# Minibinder design against an archaeal DUF424 domain-containing protein

Target sequence: MLVRIHEVEQQGFKEIVVALCDTELIGKTLSDDFFVNPRFYQGEHLRNKRALDVIRGASMVNAIGNKSVSFLIKHGFVKENETVRIDGVMHAQIFVVEERRT

Starting binder: MSKKEKKEVELLKKLLIEMVDSVPDIPEDIKKKTKEKLEKAKTFEELKYIMHNFSQMSPMATVKLRDAIKKFVKKVKEMQ

Co-folded model of the target and the binder:
Amino acid sequence: MLVRIHEVEQQGFKEIVVALCDTELIGKTLSDDFFVNPRFYQGEHLRNKRALDVIRGASMVNAIGNKSVSFLIKHGFVKENETVRIDGVMHAQIFVVEERRT
Amino acid sequence: MSKKEKKEVELLKKLLIEMVDSVPDIPEDIKKKTKEKLEKAKTFEELKYIMHNFSQMSPMATVKLRDAIKKFVKKVKEMQ
Repeated sequence: MLVRIHEVEQQGFKEIVVALCDTELIGKTLSDDFFVNPRFYQGEHLRNKRALDVIRGASMVNAIGNKSVSFLIKHGFVKENETVRIDGVMHAQIFVVEERRT
Repeated sequence: MSKKEKKEVELLKKLLIEMVDSVPDIPEDIKKKTKEKLEKAKTFEELKYIMHNFSQMSPMATVKLRDAIKKFVKKVKEMQ
């Protein structure tokens, strides 16, 4: 799982957008029009503890890939019914990062 | 699809079209194609797909999409 941190400045405030991607998906086009763009998704491999710390510090999370999205579901950041499938591959958008409990 | 759901789809479509125009770092031809897809969409599922594709085009697209969704949620609550 690749982890990419984007710092975005809007109206004098910095926001953190974290992109997660299954490594094998980088540069692939899904469903003829979803390009898994390295400019957005190319990041670093992080150990699970560090990946969680990065996600918890994010304003927003964008994840492509069954492994990456399953990691978010497992740790309670998103529910499966809040994800979409693109050519059978899960994609998740998290606009308010919260760690949910059952 | 209920009359309420159809009204909410049209509201979200309008907000997303405005959002696409507001993103500063996307080529105009991509914005035009995205808006054409949004205008043709009739269901939340179609709109969700277009949103997920657009959001990864830049980090600013992700931020602007979040803002549009917040506006949508607020407006839907006001309709109740």

All structures and outcomes described here are model predictions rather than experimental measurements.

## Helix 4 and the target's strands

The first candidate, I69R, scores about the same as the starting binder, which remains the parent sequence. Both side chains touch target Phe95, so arginine's aliphatic stem can apparently stand in for isoleucine.

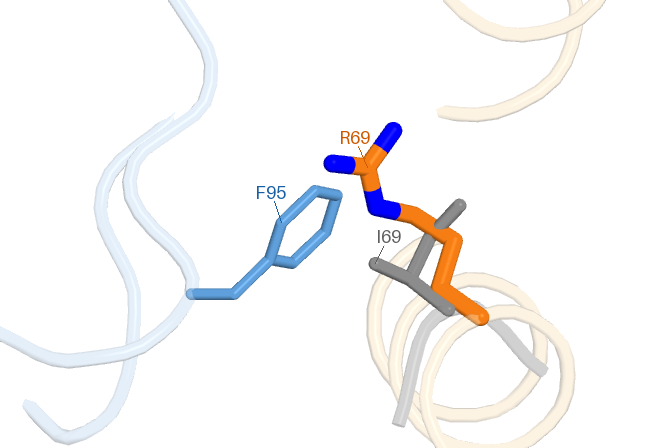
I69R beside target Phe95, with the old side chain in gray, the new one in orange and target residues in blue. Here and below, any dashes link polar atoms that lie close in one sampled model; a bond that most other predictions lack is treated as absent in the text.

S58V+D67N is inferior by the score. Binder Ser58 grazes target Phe40, whereas valine makes no lasting contact. Asn67 keeps the binder's hydrogen bond to target Gln10, but binder Lys64 loses its own bond to that residue. Either swap could be responsible.

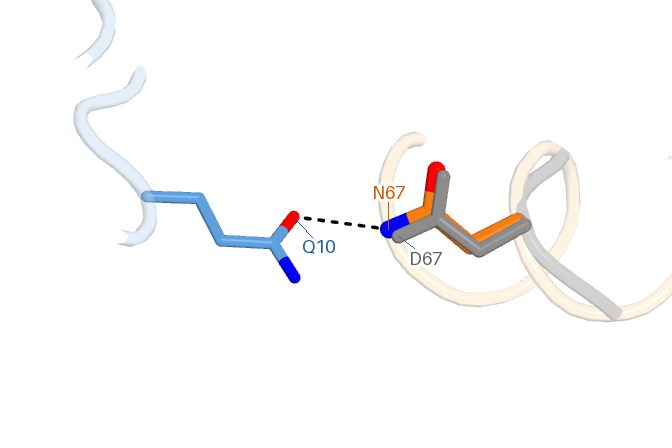
D67N with target Gln10.

With V63L, the modelled interface deteriorates. Binder Val63 lies against target Val8 and Met60; leucine keeps Val8 but trades Met60 for the polar Gln10 and Glu15. Binder Lys64 again loses its hydrogen bond, suggesting that the longer side chain crowds Gln10.

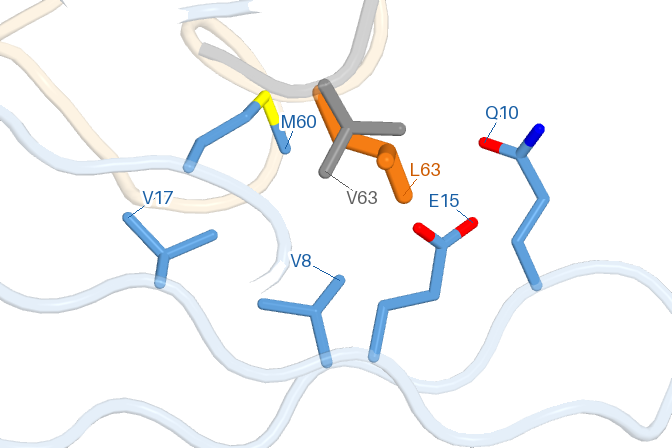
V63L among target Val8, Gln10, Glu15, Val17 and Met60.

T62V is predicted to stabilize the complex greatly and becomes the parent sequence. Binder Thr62 rests on target Val17 and Met60, and valine adds Phe40. Replacing a hydroxyl with a methyl probably suits this nonpolar patch while preserving the shape. Elsewhere, binder Lys48 gains hydrogen bonds to the backbone of target Asn81 and Thr83, while binder Ser55 loses one to target Gln93.

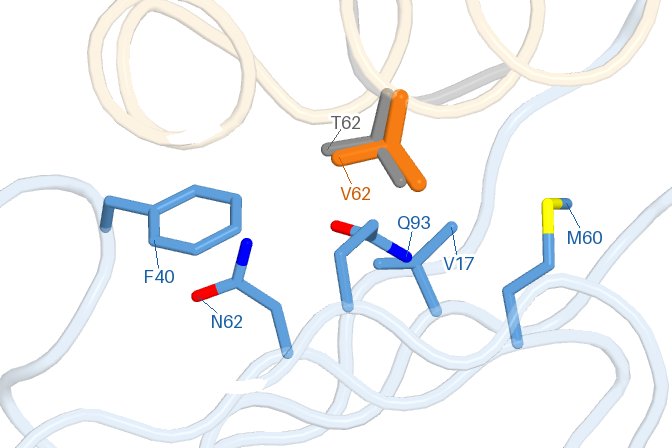
T62V among target Val17, Phe40, Met60, Asn62 and Gln93.

## Helix 3 and the Phe95 edge

The predicted effect of K48R+Y49E is strongly negative. In helix 3 of the binder, Arg48 lacks lysine's backbone bonds and only brushes target Val84, while Glu49 gives up tyrosine's contact with target Ile86. A carboxylate may also be unwelcome near target Asp32 and Asp33, though neither swap is tested alone.

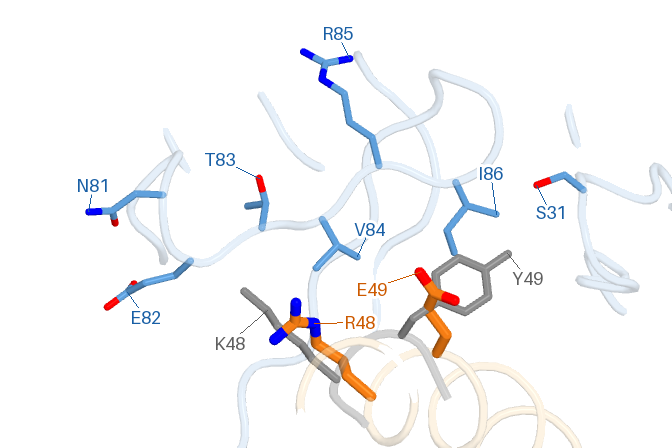
K48R+Y49E near target Asn81, Glu82, Thr83, Val84 and Ile86.

L65F is predicted to be very damaging. In helix 4, phenylalanine keeps leucine's contact with target Phe95 and also reaches Gln93. However, binder Ser55 no longer nestles against Gln93, and binder Lys48 loses its backbone bonds. The ring may be bulky enough to unsettle helix 3.

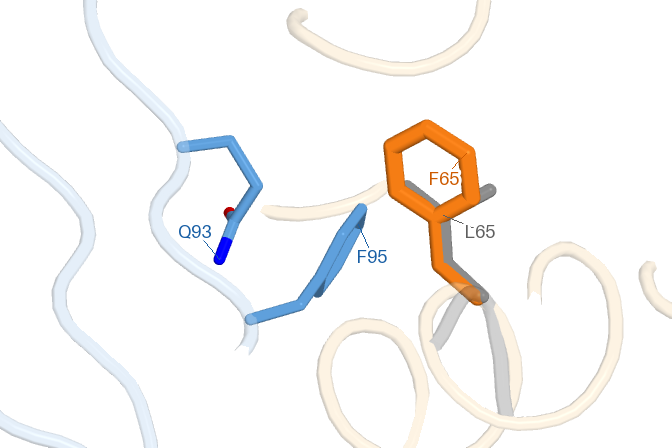
L65F beside target Gln93 and Phe95.

The modelled interface improves with Q56N+M57E, and both swaps are carried forward. Like glutamine, binder Asn56 sits against target Phe34, Phe40 and Tyr41, but it also hydrogen-bonds to the backbone of Phe35, restoring a bond present in the starting complex. The shorter amide may be better placed for this. Position 57 has no persistent target contact before or after, yet could still contribute through the binder's fold.

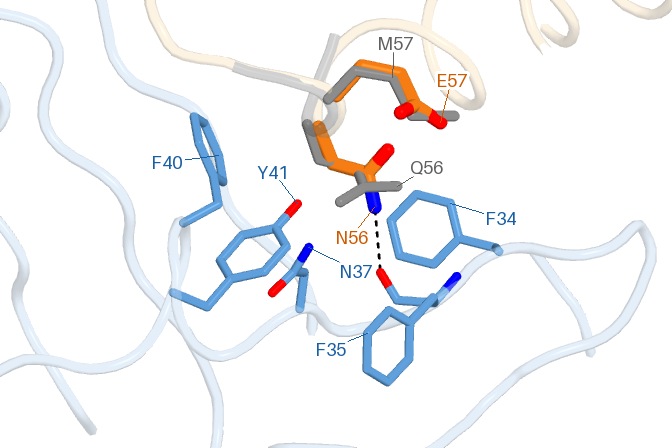
Q56N+M57E with target Phe34, Phe35, Asn37, Phe40 and Tyr41.

## Polar contacts and the central patch

Y49P+R66V is far inferior by the score. Binder Tyr49 hydrogen-bonds to target Asp32 and touches Ile86; proline does neither and may distort helix 3. Binder Val66 retains arginine's contacts with target Met60 and Phe95 but cannot form its salt bridge to Glu15. Both losses are plausible causes.

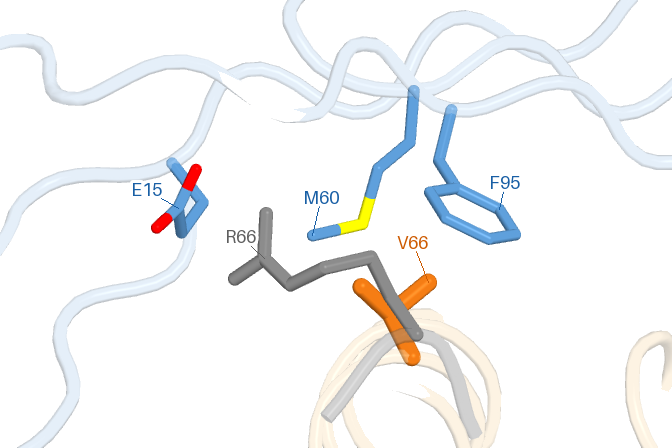
R66V with target Glu15, Met60 and Phe95.

S55Q+V62W is predicted to destabilize the complex severely, and the binder can no longer be placed reliably. In the parent sequence, Ser55 hydrogen-bonds to target Asn62, while Val62 fits among target Val17, Phe40, Met60 and Gln93. Both swaps add bulk at the center of the interface, where there is probably little room.

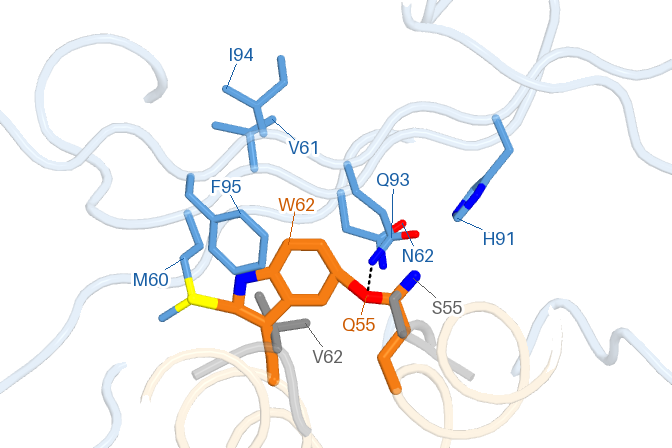
S55Q+V62W near target Met60, Asn62, His91, Gln93 and Phe95.

H52R is predicted to be tolerated, without displacing the parent sequence. Arginine keeps histidine's contact with target Val84 and its hydrogen bond to His91, but loses Ala92 and Gln93. Binder Lys48 gives up its backbone bonds, while binder Tyr49 and Asn53 gain hydrogen bonds to target Asp33, so the changes may offset each other.

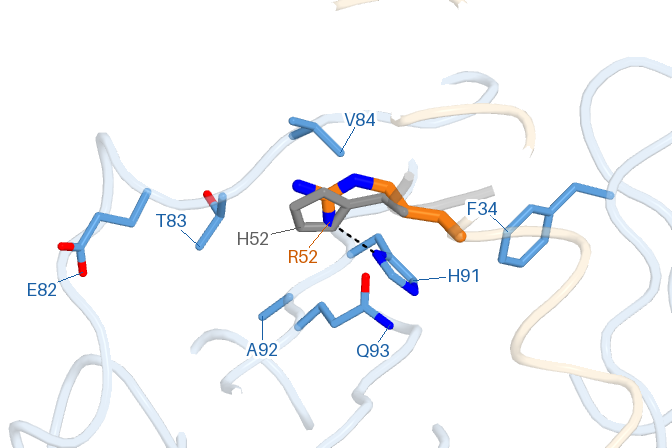
H52R with target Val84, His91, Ala92 and Gln93.

For S58A+R66L, the predicted effect is sharply negative, with no dependable placement of the binder. Ser58, in the binder's loop, has little contact to lose, though it could help shape the turn. Leucine cannot reproduce the salt bridge from binder Arg66 to target Glu15. This candidate and Y49P+R66V both point to that charge, but neither isolates it.

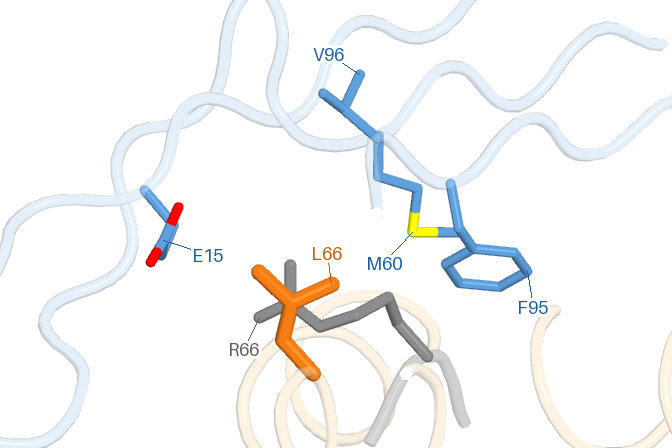
R66L with target Glu15, Met60, Phe95 and Val96.

L65A makes the modelled interface deteriorate. Alanine still touches target Phe95, but offers less nonpolar surface. Binder Lys48 loses its bond to target Thr83, while binder Ser55 gains one to target Gln93. Since phenylalanine also fares badly here, leucine seems a good match for the available space.

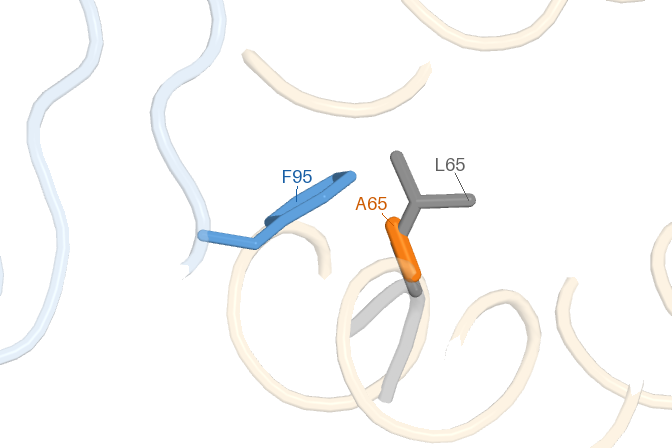
L65A beside target Phe95.

## Helix 1 and the start of helix 4

L11I+M19A is predicted to be advantageous and gives the next parent sequence. Both positions lie in the binder's first helix, and neither makes sustained contact with the target before or after. The contacts do not explain the gain, which might arise within the binder's own fold.

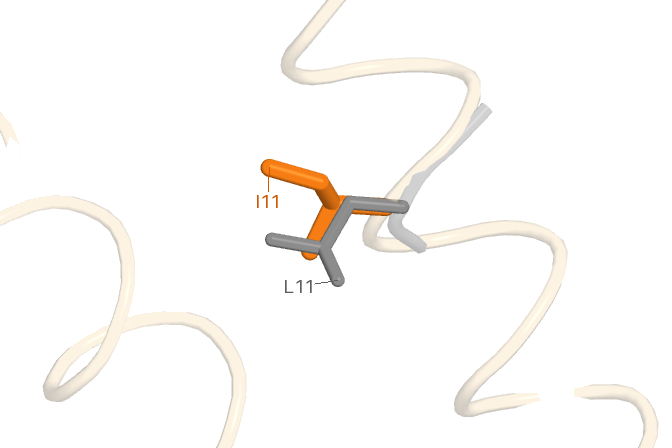
L11I, with no target residue close enough to be drawn.

The candidate P59L+I69F is inferior by the score. Binder Pro59 opens helix 4 and meets target His6, Val8 and Phe40; leucine keeps His6 but exchanges the other two for Val17. Position 69 still touches target Phe95. Losing proline's compact, rigid fit is a reasonable explanation, although the added phenylalanine cannot be excluded.

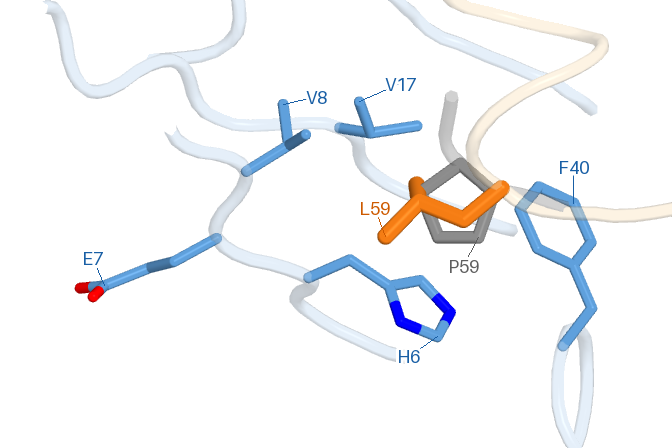
P59L among target His6, Val8, Val17 and Phe40.

## Around the target's Val84, His91 and Gln93

K48D+H52R has an essentially neutral predicted effect and is not kept. Binder Asp48 loses lysine's backbone bonds and only skims target Val84, while binder Arg52 holds on to target Val84 and His91. Binder Tyr49 moves its hydrogen bond from target Asp32 to Asp33, which also gains a salt bridge from binder Lys37. Lys48 thus appears dispensable, at least alongside Arg52.

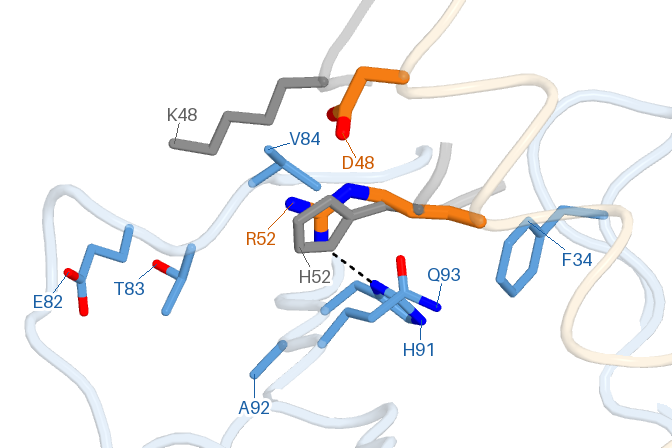
K48D+H52R near target Glu82, Thr83, Val84, His91 and Gln93.

M51S+V62R is predicted to be highly damaging, leaving the binder's position on the target uncertain. Serine removes the long nonpolar side chain with which binder Met51 touches target Phe95. Arginine brings bulk and charge to binder position 62, whose valine rests on target Val17, Phe40 and Met60. That mismatch could suffice, but the two effects are not separated.

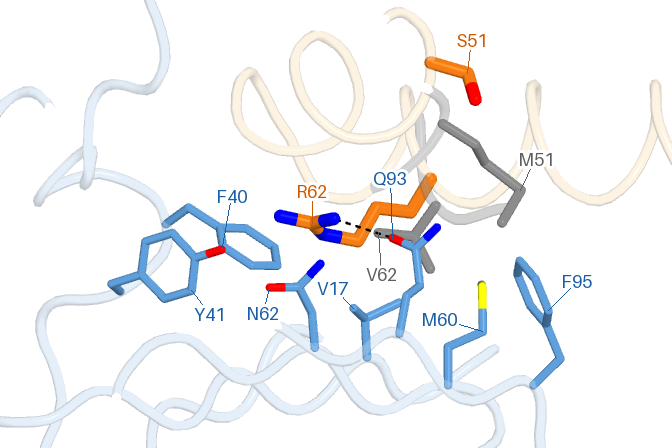
M51S+V62R near target Val17, Phe40, Met60, Gln93 and Phe95.

With H52V, the modelled interface deteriorates markedly. Valine touches target Phe34 and His91, but loses Val84, Ala92, Gln93 and the hydrogen bond to His91. Arginine keeps both that bond and Val84 and is tolerated, so this position likely needs reach and a polar group. Valine's weak helix preference may add to the cost.

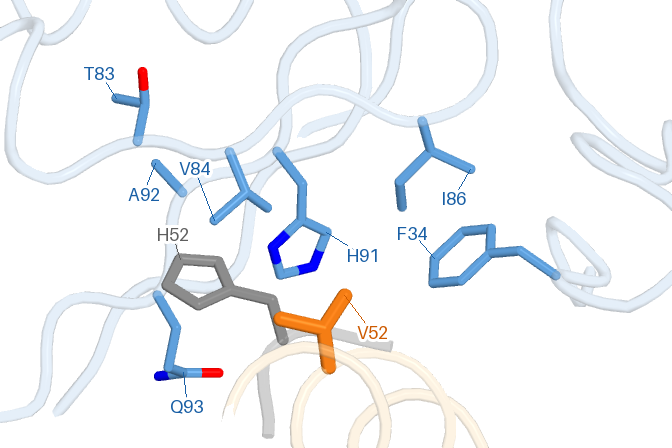
H52V among target Phe34, Val84, His91, Ala92 and Gln93.

## What the predictions favor

The best design carries L11I+M19A+Q56N+M57E+T62V. It is far superior to the starting binder by the score, and its interface is predicted with confidence.

Final binder: MSKKEKKEVEILKKLLIEAVDSVPDIPEDIKKKTKEKLEKAKTFEELKYIMHNFSNESPMAVVKLRDAIKKFVKKVKEMQ

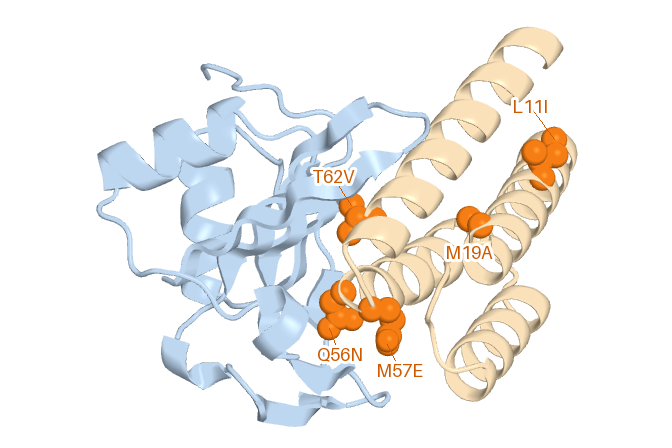
The final complex, with the target in pale blue, the binder in pale orange and side chains that differ from the start as orange spheres.

The predictions favor closely fitted nonpolar side chains on helix 4 of the binder. Valine at 62, against target Val17, Phe40 and Met60, is the clearest single gain. Position 63 prefers valine to leucine beside target Val8, and position 65 prefers leucine to alanine or phenylalanine beside target Phe95. Position 69 accepts either isoleucine or arginine.

Polar contacts surround this patch. Binder position 52 favors histidine or arginine, each able to hydrogen-bond to target His91. With less certainty, because they are tested only in pairs, the predictions support a short amide at 56 for the backbone of target Phe35, serine at 55 for target Asn62, a positive charge at 66 for target Glu15, and retaining binder Tyr49, Met51 and Pro59.

The main things to avoid are extra bulk at binder positions 63 and 65, a tiny side chain at 65 and valine at 52. Paired swaps also caution against large residues at 55 and 62, glutamate or proline at 49, and nonpolar replacements for binder Arg66.